The target is an AbiEi family antitoxin domain from a type IV toxin-antitoxin system of Hyphomicrobiales.

Its sequence is: MPGVAEEILKEVEKLPEGAVIRAKEFLHLGTRDAVDQAIKRLKDRNELMRIYPGAYVRPIKTRFGYRAPAPEKVVEGIAATTAETIVAHGAAAANSLGLTTQVPIKLVYLTSGRTRTFKLGAQVVELKRSSQWKLLPSHRAAGEAVRALDWIGERRAAQALTTLKQTLPESTIQDLIRLRPALPAWMSKSISQALVSHG

The starting design is a 75-residue minibinder: DEEELAEELYEELEEVVEKFVKIEGESVKVKLRIEEGEDGKYTIFVDIEAKKKDDKYDLVHLLAEAAEKFLKRNQ

The predicted pose of the binder on its target:
């Protein structure tokens, strides 16, 4: 019936960008077959986009057409539905923290779940399994900063740390300083020079 | 010829950027670069500075689609 697709769309439009949508959430609106057909209609009309089997997101309408939601929002949606911890790694971490204007087309995230890849339009997202302790620092921003610094490298670390000092909360800066014993020597040295030294 | 193919792709992406910047004007600044890697492969980098964060996502979408379409056309 035309009403099932419209009812799904009404509920989906209330969801935040990147929220993951599955057919079983709409079985109060009809049979599984009716819901599956409604989702197919919404997908054909660019009202839904499949990211992997059984999982959908709402595309973003722009003046240039439809696009996938921002990758970090989709990753947040996946984490919310699967109870995984997922954090940005490498270039994505550096971009998120404003340390680079370079925008990665392939994005890597670390997850407590299984390693897997999916596409958001033409962008590729990899969720890469990592050990639990790397994923659950009490201050995730400090961990993100470490992953960004690792990608940026020693040569540019001083400038990156100056930027982070100006943009991150003081509590996050202190957490980063506290992490030094667990970090590579070059990174620990860079942090000391930029965040502890006085000029 | 990988160099020629990479230069053709660069030119197509540059056209996408030019159209996007013409529409958005001063609110977005974009720089494209092409670099040859140690393995002889070419990588095209895009640096985007945008006052509105949606402009960044919109442009990345347009560039990614253009690149995918170009690569399929040249298989």
């Amino acid at each position: 019936m035309p009403g099932v697709a419209e009812e799904i769309l009404k509920e989906v439009e209330k969801l935040p960008e990147g929220a993951v949508i599955r057919a079983k959430e709409f079985l109060h609106l009809g049979t599984r077959d009716a819901v599956d057909q409604a989702i197919k209609r919404l997908k054909d009309r660019n009202e839904l986009m499949r990211i992997y089997p059984g999982a959908y997101v709402r595309p973003i309408k722009t003046r240039f057409g439809y696009r996938a939601p921002a990758p970090e929002k989709v990753v947040e949606g996946i984490a919310a539905t699967t109870a995984e911890t997922i954090v940005a790694h490498g270039a994505a971490a550096a971009n998120s923290l404003g340390l680079t204007t370079q925008v990665p087309i392939k994005l890597v995230y670390l997850t407590s779940g299984r390693t897997r890849t999916f596409k958001l339009g033409a962008q590729v997202v990899e969720l890469k399994r990592s050990s639990q302790w790397k994923l659950l620092p009490s201050h995730r921003a400090a961990g993100e900063a470490v992953r960004a610094l690792d990608w940026i490298g020693e040569r540019r670390a001083a400038q990156a740390l100056t930027t982070l000092k100006q943009t991150l909360p003081e509590s996050t800066i202190q957490d980063l300083i506290r992490l030094r014993p667990a970090l590579p020597a070059w990174m620990s040295k860079s942090i000391s020079q930029a965040l502890v030294s006085h000029g | 010829d990988e160099e020629e193919l990479a230069e053709e792709l660069y030119e197509e992406l540059e056209e996408v950027v030019e159209k996007f910047v013409k529409i958005e004007g001063e609110s977005v600044k974009v720089k494209l670069r092409i670099e040859e890697g140690e393995d002889g492969k070419y990588t095209i980098f895009v640096d985007i500075e945008a006052k509105k964060k949606d402009d960044k996502y919109d442009l990345v979408h347009l560039l990614a689609e253009a690149a995918e379409k170009f690569l399929k056309r040249n298989q």

The site considered here is made largely of loops. It comprises a charged and aromatic stretch of the target from Thr62 to Lys73, a mixed polar and aliphatic segment from Asn95 to Pro104, and a turn from Leu120 to Gln123. Every structure and every verdict on binding below is computed, not measured. The starting design cannot be placed reliably on the target.

For binding to the target, the first variant, F20V+I23V, is predicted to be harmful. Both mutations shrink hydrophobic side chains in the binder's first helix, but neither design docks convincingly, so contacts cannot explain the result.

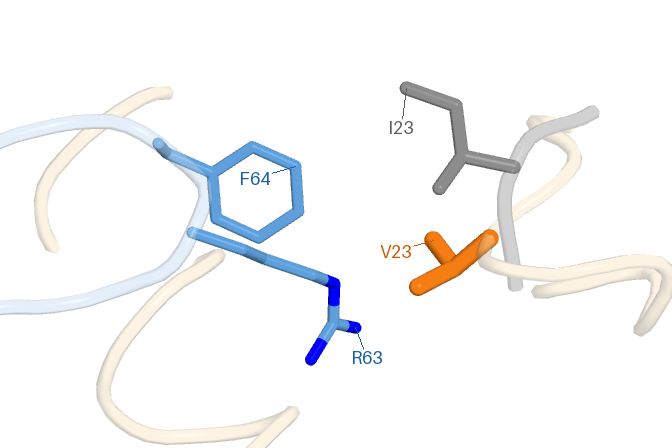
I23V near target Arg63 and Phe64, with the old side chain in gray, the new one in orange and target residues in blue. Dashes in these pictures mark polar contacts in a single prediction; the discussion ignores those that don't recur across predictions.

Predicted binding under A64N is impaired. A polar amide replaces a methyl group in the binder's second helix, and the placement remains too uncertain to interpret.

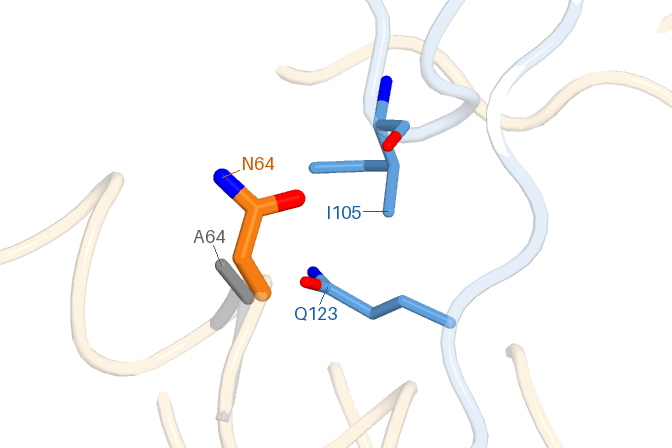
A64N near target Ile105 and Gln123, with the earlier binder superposed on the variant.

The D55L+Y57K mutant is expected to bind less avidly than the starting design. The second helix exchanges an acid and an aromatic ring for an aliphatic group and a base, without settling on the target.

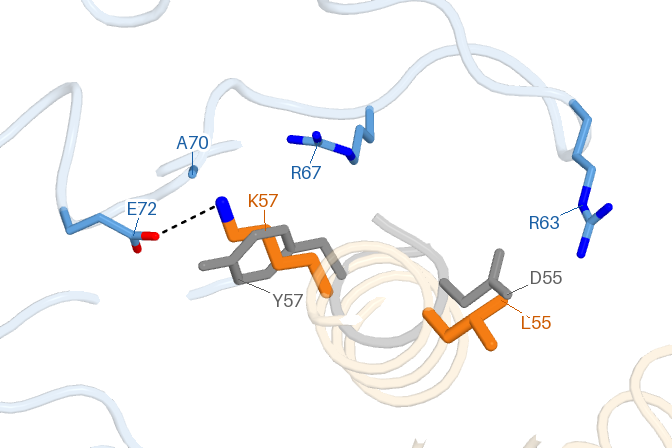
D55L+Y57K with target Arg63, Arg67, Ala70 and Glu72.

E49Q+L62P appears detrimental to modelled binding. It neutralizes an acid on the binder's second strand and puts proline in the second helix. Proline may distort that helix, though no dependable complex supports this inference.

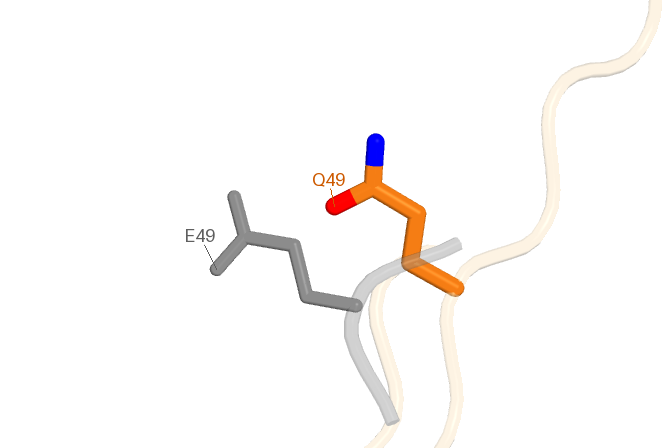
E49Q, with the earlier binder superposed on the variant.

For binding, E49Q+K56N+D58Y is computed to be harmful. Three charged side chains of the second strand and helix become neutral, and there are again no trustworthy contacts to compare.

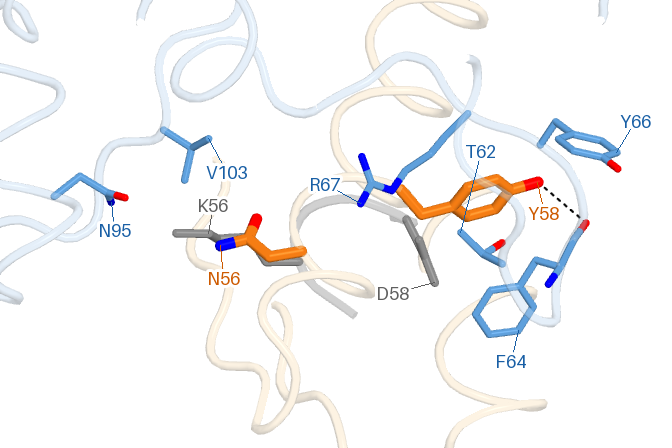
K56N+D58Y with target Thr62, Phe64, Arg67, Asn95 and Val103.

Predicted binding under D47L+Y57S+D58E+E68V is weakened. The second strand and helix each lose an acid, and the helix also loses a tyrosine ring. No defined binding mode emerges, and the starting design remains the best so far.

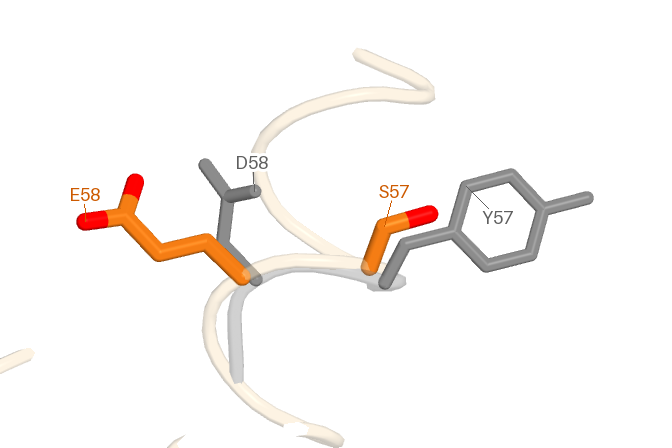
Y57S+D58E, with the earlier binder superposed on the variant.

The H61Y mutant is predicted to bind more avidly than the starting design, and is carried forward. A credible complex now forms, in which Tyr61 of the binder's second helix rests against target Arg67, Ala68, Gly121 and Gln123. The larger ring probably helps by bridging two segments of the site, and the gain belongs to this mutation alone.

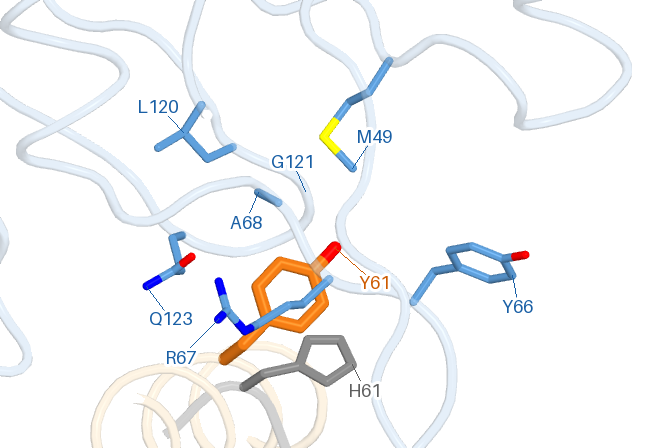
H61Y with target Arg67, Ala68, Gly121, Gln123 and their neighbours.

R33N+F45I+K52W appears detrimental to computed binding and is not kept. Binder Phe45, on the second strand, had lain against target Gln102, which binder Arg33 on the first strand also grazed, while the binder's loop residue Lys52 had no lasting partner. The variant loses its defined placement, and no single mutation can be blamed.

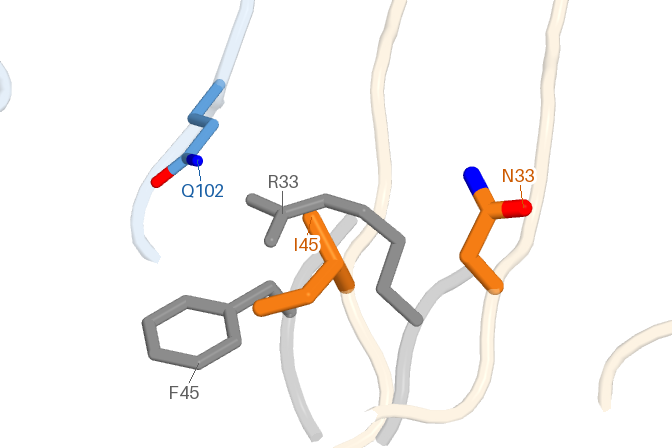
R33N+F45I beside target Gln102.

For binding, F20V+I34V+F45Q+L71R is predicted to be beneficial, giving a new best design so far. Binder Leu71, in the second helix, had no stable partner, whereas arginine lies along target Thr101 to Pro104 and hydrogen-bonds to the Val103 backbone. Its length and hydrogen-bond donors plausibly suit this loop, although its effect is not isolated. Binder Val20 keeps the contact with target Phe64, binder Gln45 leaves target Gln102 to skim Leu97 and Gly98, and binder position 34 stays off the interface.

The binder also shifts, its Lys53 and Asp55 forming salt bridges with target Glu72 and Arg63, respectively. In exchange, its Asp54 nears the like-charged target Glu17, and some contacts lapse, including that of its Tyr61 with target Gln123.

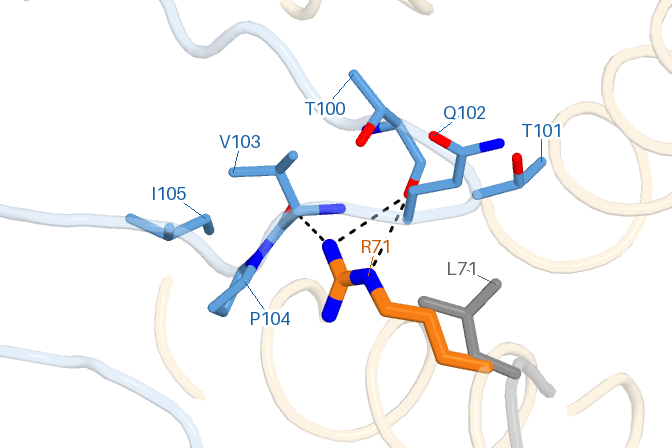
L71R along target Thr100 to Ile105, with the earlier binder superposed on the variant.

Predicted binding under T43L+D47E is severely impaired. On the binder's second strand, Thr43 had sat against target Gly98 and Thr100, and binder Asp47 had hydrogen-bonded to target Ser96. In the shifted complex, the leucine finds no regular partner, the glutamate only brushes target Thr101, and binder Lys56 loses its hydrogen bond to target Asn95. The longer side chains may fit poorly where this strand approaches the target.

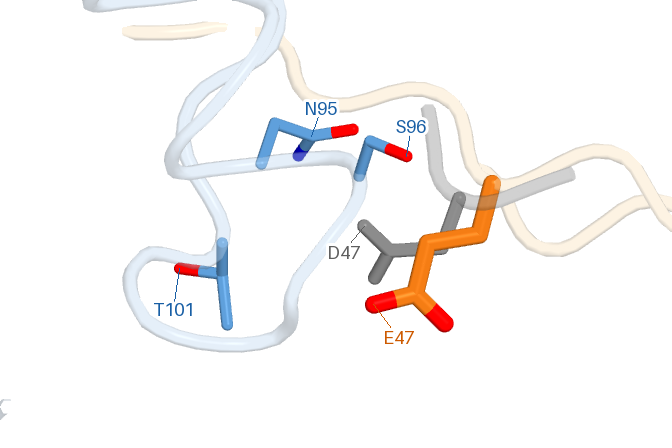
D47E with target Asn95, Ser96 and Thr101.

The S27A+T43N+K56R+R71K mutant is expected to bind far less avidly than the best design so far. Binder Ser27 lies in a loop without steady contacts, but the other mutations replace the partners of target Asn95, Gly98 and Thr100 to Pro104, and the complex becomes undefined. Lysine may not reproduce the packing and hydrogen bonding of binder Arg71, though the accompanying changes could equally be responsible.

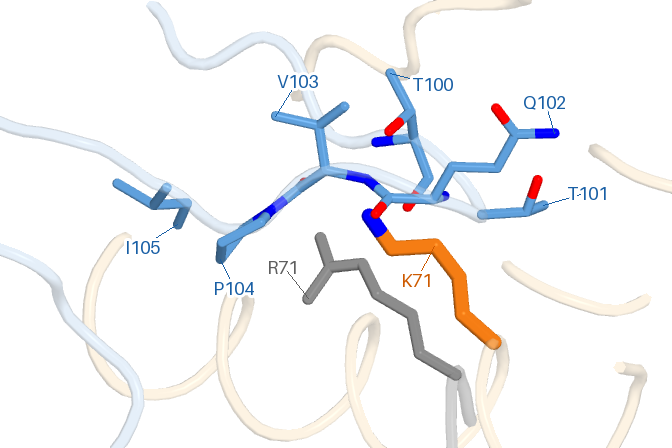
R71K along target Thr100 to Ile105, with the variant superposed on the earlier design.

I23V+E24V appears beneficial to modelled binding, and both mutations are retained. In the binder's first helix, Val23 meets target Arg63 and Phe64 as isoleucine did. Binder position 24 gives up a salt bridge to target Arg63 but stays against Phe64, suggesting that a compact nonpolar surface beside this ring is worth more than the charge pair.

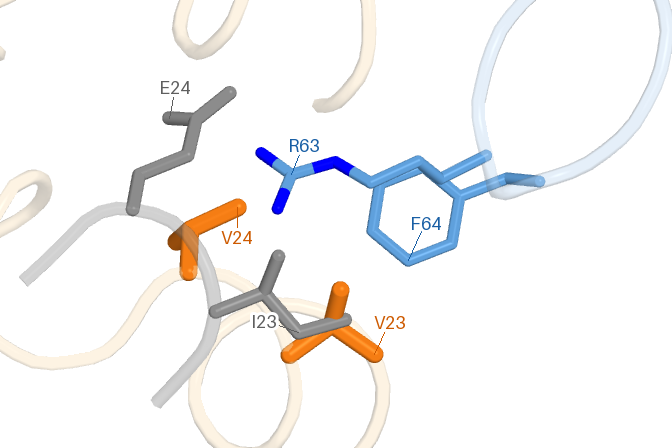
I23V+E24V with target Arg63 and Phe64.

For binding, K19W+E49S+Y57R is computed to be very harmful. Binder Tyr57 had nestled against target Arg67, Ala70 and Glu72, hydrogen-bonding to the last. Binder Glu49 had contacted target Thr101, and binder Lys19 had just reached target Phe64. No reliable complex survives, perhaps partly because a cation substitutes poorly for an aromatic ring next to target Arg67.

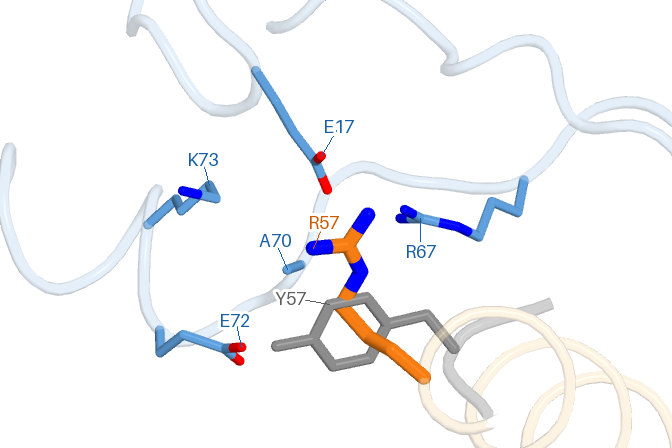
Y57R with target Glu17, Arg67, Ala70, Glu72 and Lys73.

Predicted binding under V20I+Q45Y+D47H is impaired. Binder Ile20 still meets target Phe64, but the hydrogen bonds from binder Gln45 and Asp47 to target Thr101 and Gln102 disappear. The tyrosine instead lies on target Gly98, and the histidine bonds to the backbone of target Asn95. The binder slides, gaining contacts with target Leu99 and Thr101 while its second strand releases target Val103, an exchange that apparently does not pay here.

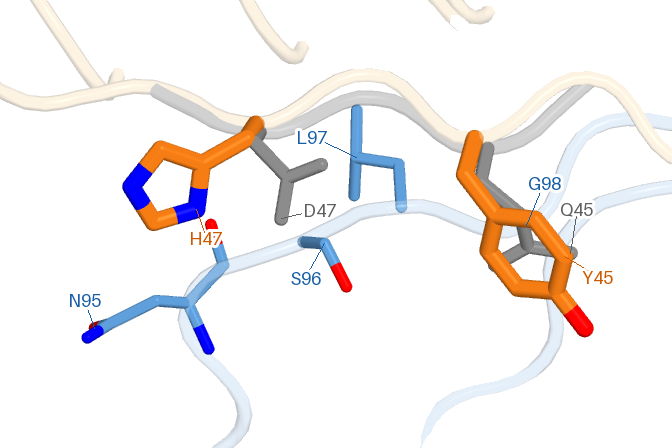
Q45Y+D47H near target Asn95 to Gly98, with the earlier binder superposed on the variant.

The V24W+Y57D+E68M mutant is predicted to bind less avidly than the best design so far. Binder Trp24 reaches target Arg63 as well as Phe64, and binder Met68 keeps the contact with target Ala122. Binder Asp57, however, trades the tyrosine's packing and hydrogen bond for proximity to target Glu17 and Glu72, which probably repel it. The binder also moves, losing hydrogen bonds to target Gln102 and Val103.

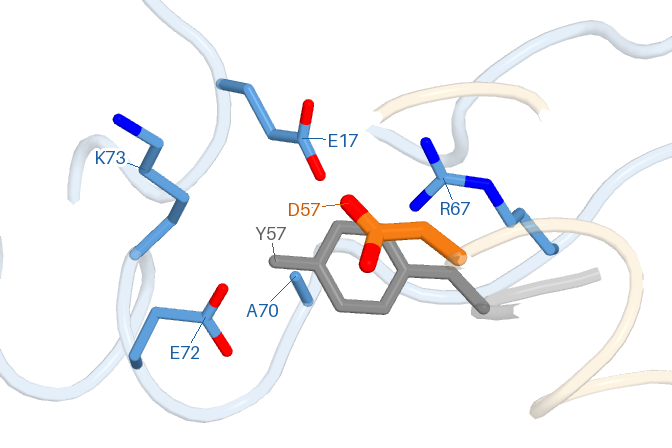
Y57D with target Glu17, Arg67, Ala70, Glu72 and Lys73.

V46L+Y57E+E68F appears strongly detrimental to computed binding. Binder Val46 had shared a backbone hydrogen bond with target Val103, and binder Glu68 had rested on target Ala122, but the variant cannot be docked with confidence. Replacing binder Tyr57 with another acid is a plausible cause, though not an isolated one.

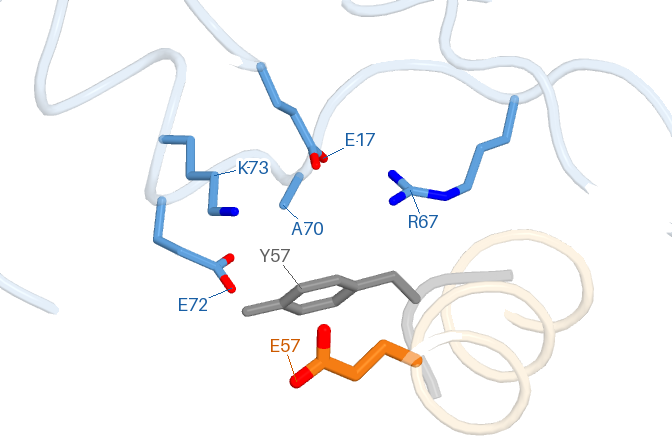
Y57E with target Glu17, Arg67, Ala70, Glu72 and Lys73.

For binding, V23I+V24A+V34L is predicted to be harmful. Binder position 23 keeps its partners and position 34 still has none, but binder Ala24 only grazes target Arg63 and Phe64, where valine had pressed against the ring. Alanine may be too small for this surface.

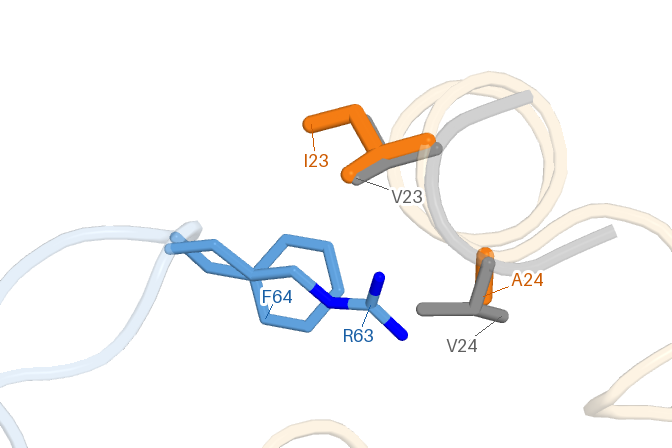
V23I+V24A with target Arg63 and Phe64.

Predicted binding under T43S+K53E+A64N is improved, and these mutations are kept. Binder Asn64 meets target Gln123 where alanine met Ala122. Binder Ser43 lightly touches target Leu99 and Thr100, whereas the threonine had by now lost its steady contacts. Binder Glu53 turns a salt bridge with target Glu72 into a like-charge approach, so local contacts do not readily explain the gain.

The accompanying shift may matter more: binder Leu5 and Leu9 settle on target Thr101, and binder Leu13 on target Leu99, although hydrogen bonds to target Gln102 and Val103 are lost. Similar movements occurred in poorer variants, so this explanation is tentative. A64N alone was unfavorable in the starting design, a reminder that a mutation rejected in one background can belong to an improvement in another.

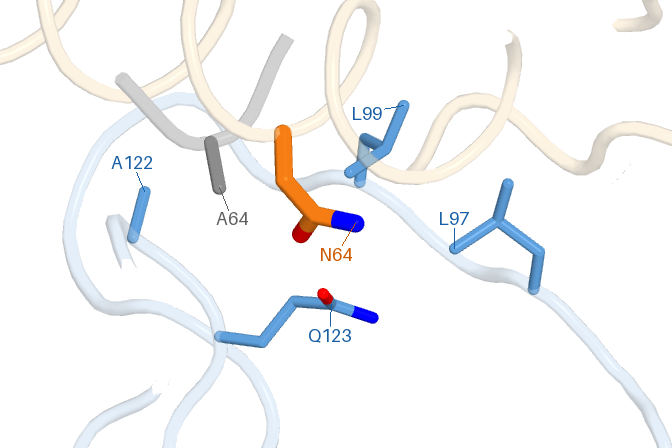
A64N with target Leu97, Leu99, Ala122 and Gln123.

This last variant is the best overall, with a confidently modelled interface and far better predicted binding than the start. It carries F20V+I23V+E24V+I34V+T43S+F45Q+K53E+H61Y+A64N+L71R.

Its sequence is: DEEELAEELYEELEEVVEKVVKVVGESVKVKLRVEEGEDGKYSIQVDIEAKKEDDKYDLVYLLNEAAEKFRKRNQ

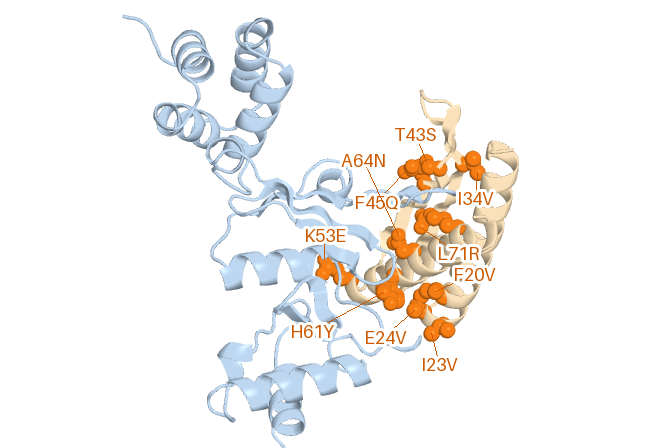
The final complex, with the target in pale blue, the binder in pale orange and side chains that differ from the start as orange spheres.

The predictions favor a binder whose second helix carries much of the interface. Binder Tyr61, against target Arg67 and Ala68, has the clearest support. Binder Tyr57 adds a ring beside target Arg67 and a hydrogen bond to Glu72, while binder Arg71 offers a long hydrogen-bond donor to the target loop from Thr100 to Pro104. Aspartates at binder positions 54, 55 and 58 complement target Arg63 and Arg67. From the first helix, the favored design presents valines at positions 20 and 23 to target Phe64, and leucines to target Leu99 to Thr101. Its second strand pairs, through the backbones of Ile44 and Val46, with target Leu99 and Leu97.

The predictions disfavor charged or small replacements for binder Tyr57, bulkier side chains at binder positions 43 and 47, lysine at 71, and either alanine or tryptophan in place of valine at 24. Each of these cautions rests on variants with several mutations, and so marks a tendency rather than an isolated effect.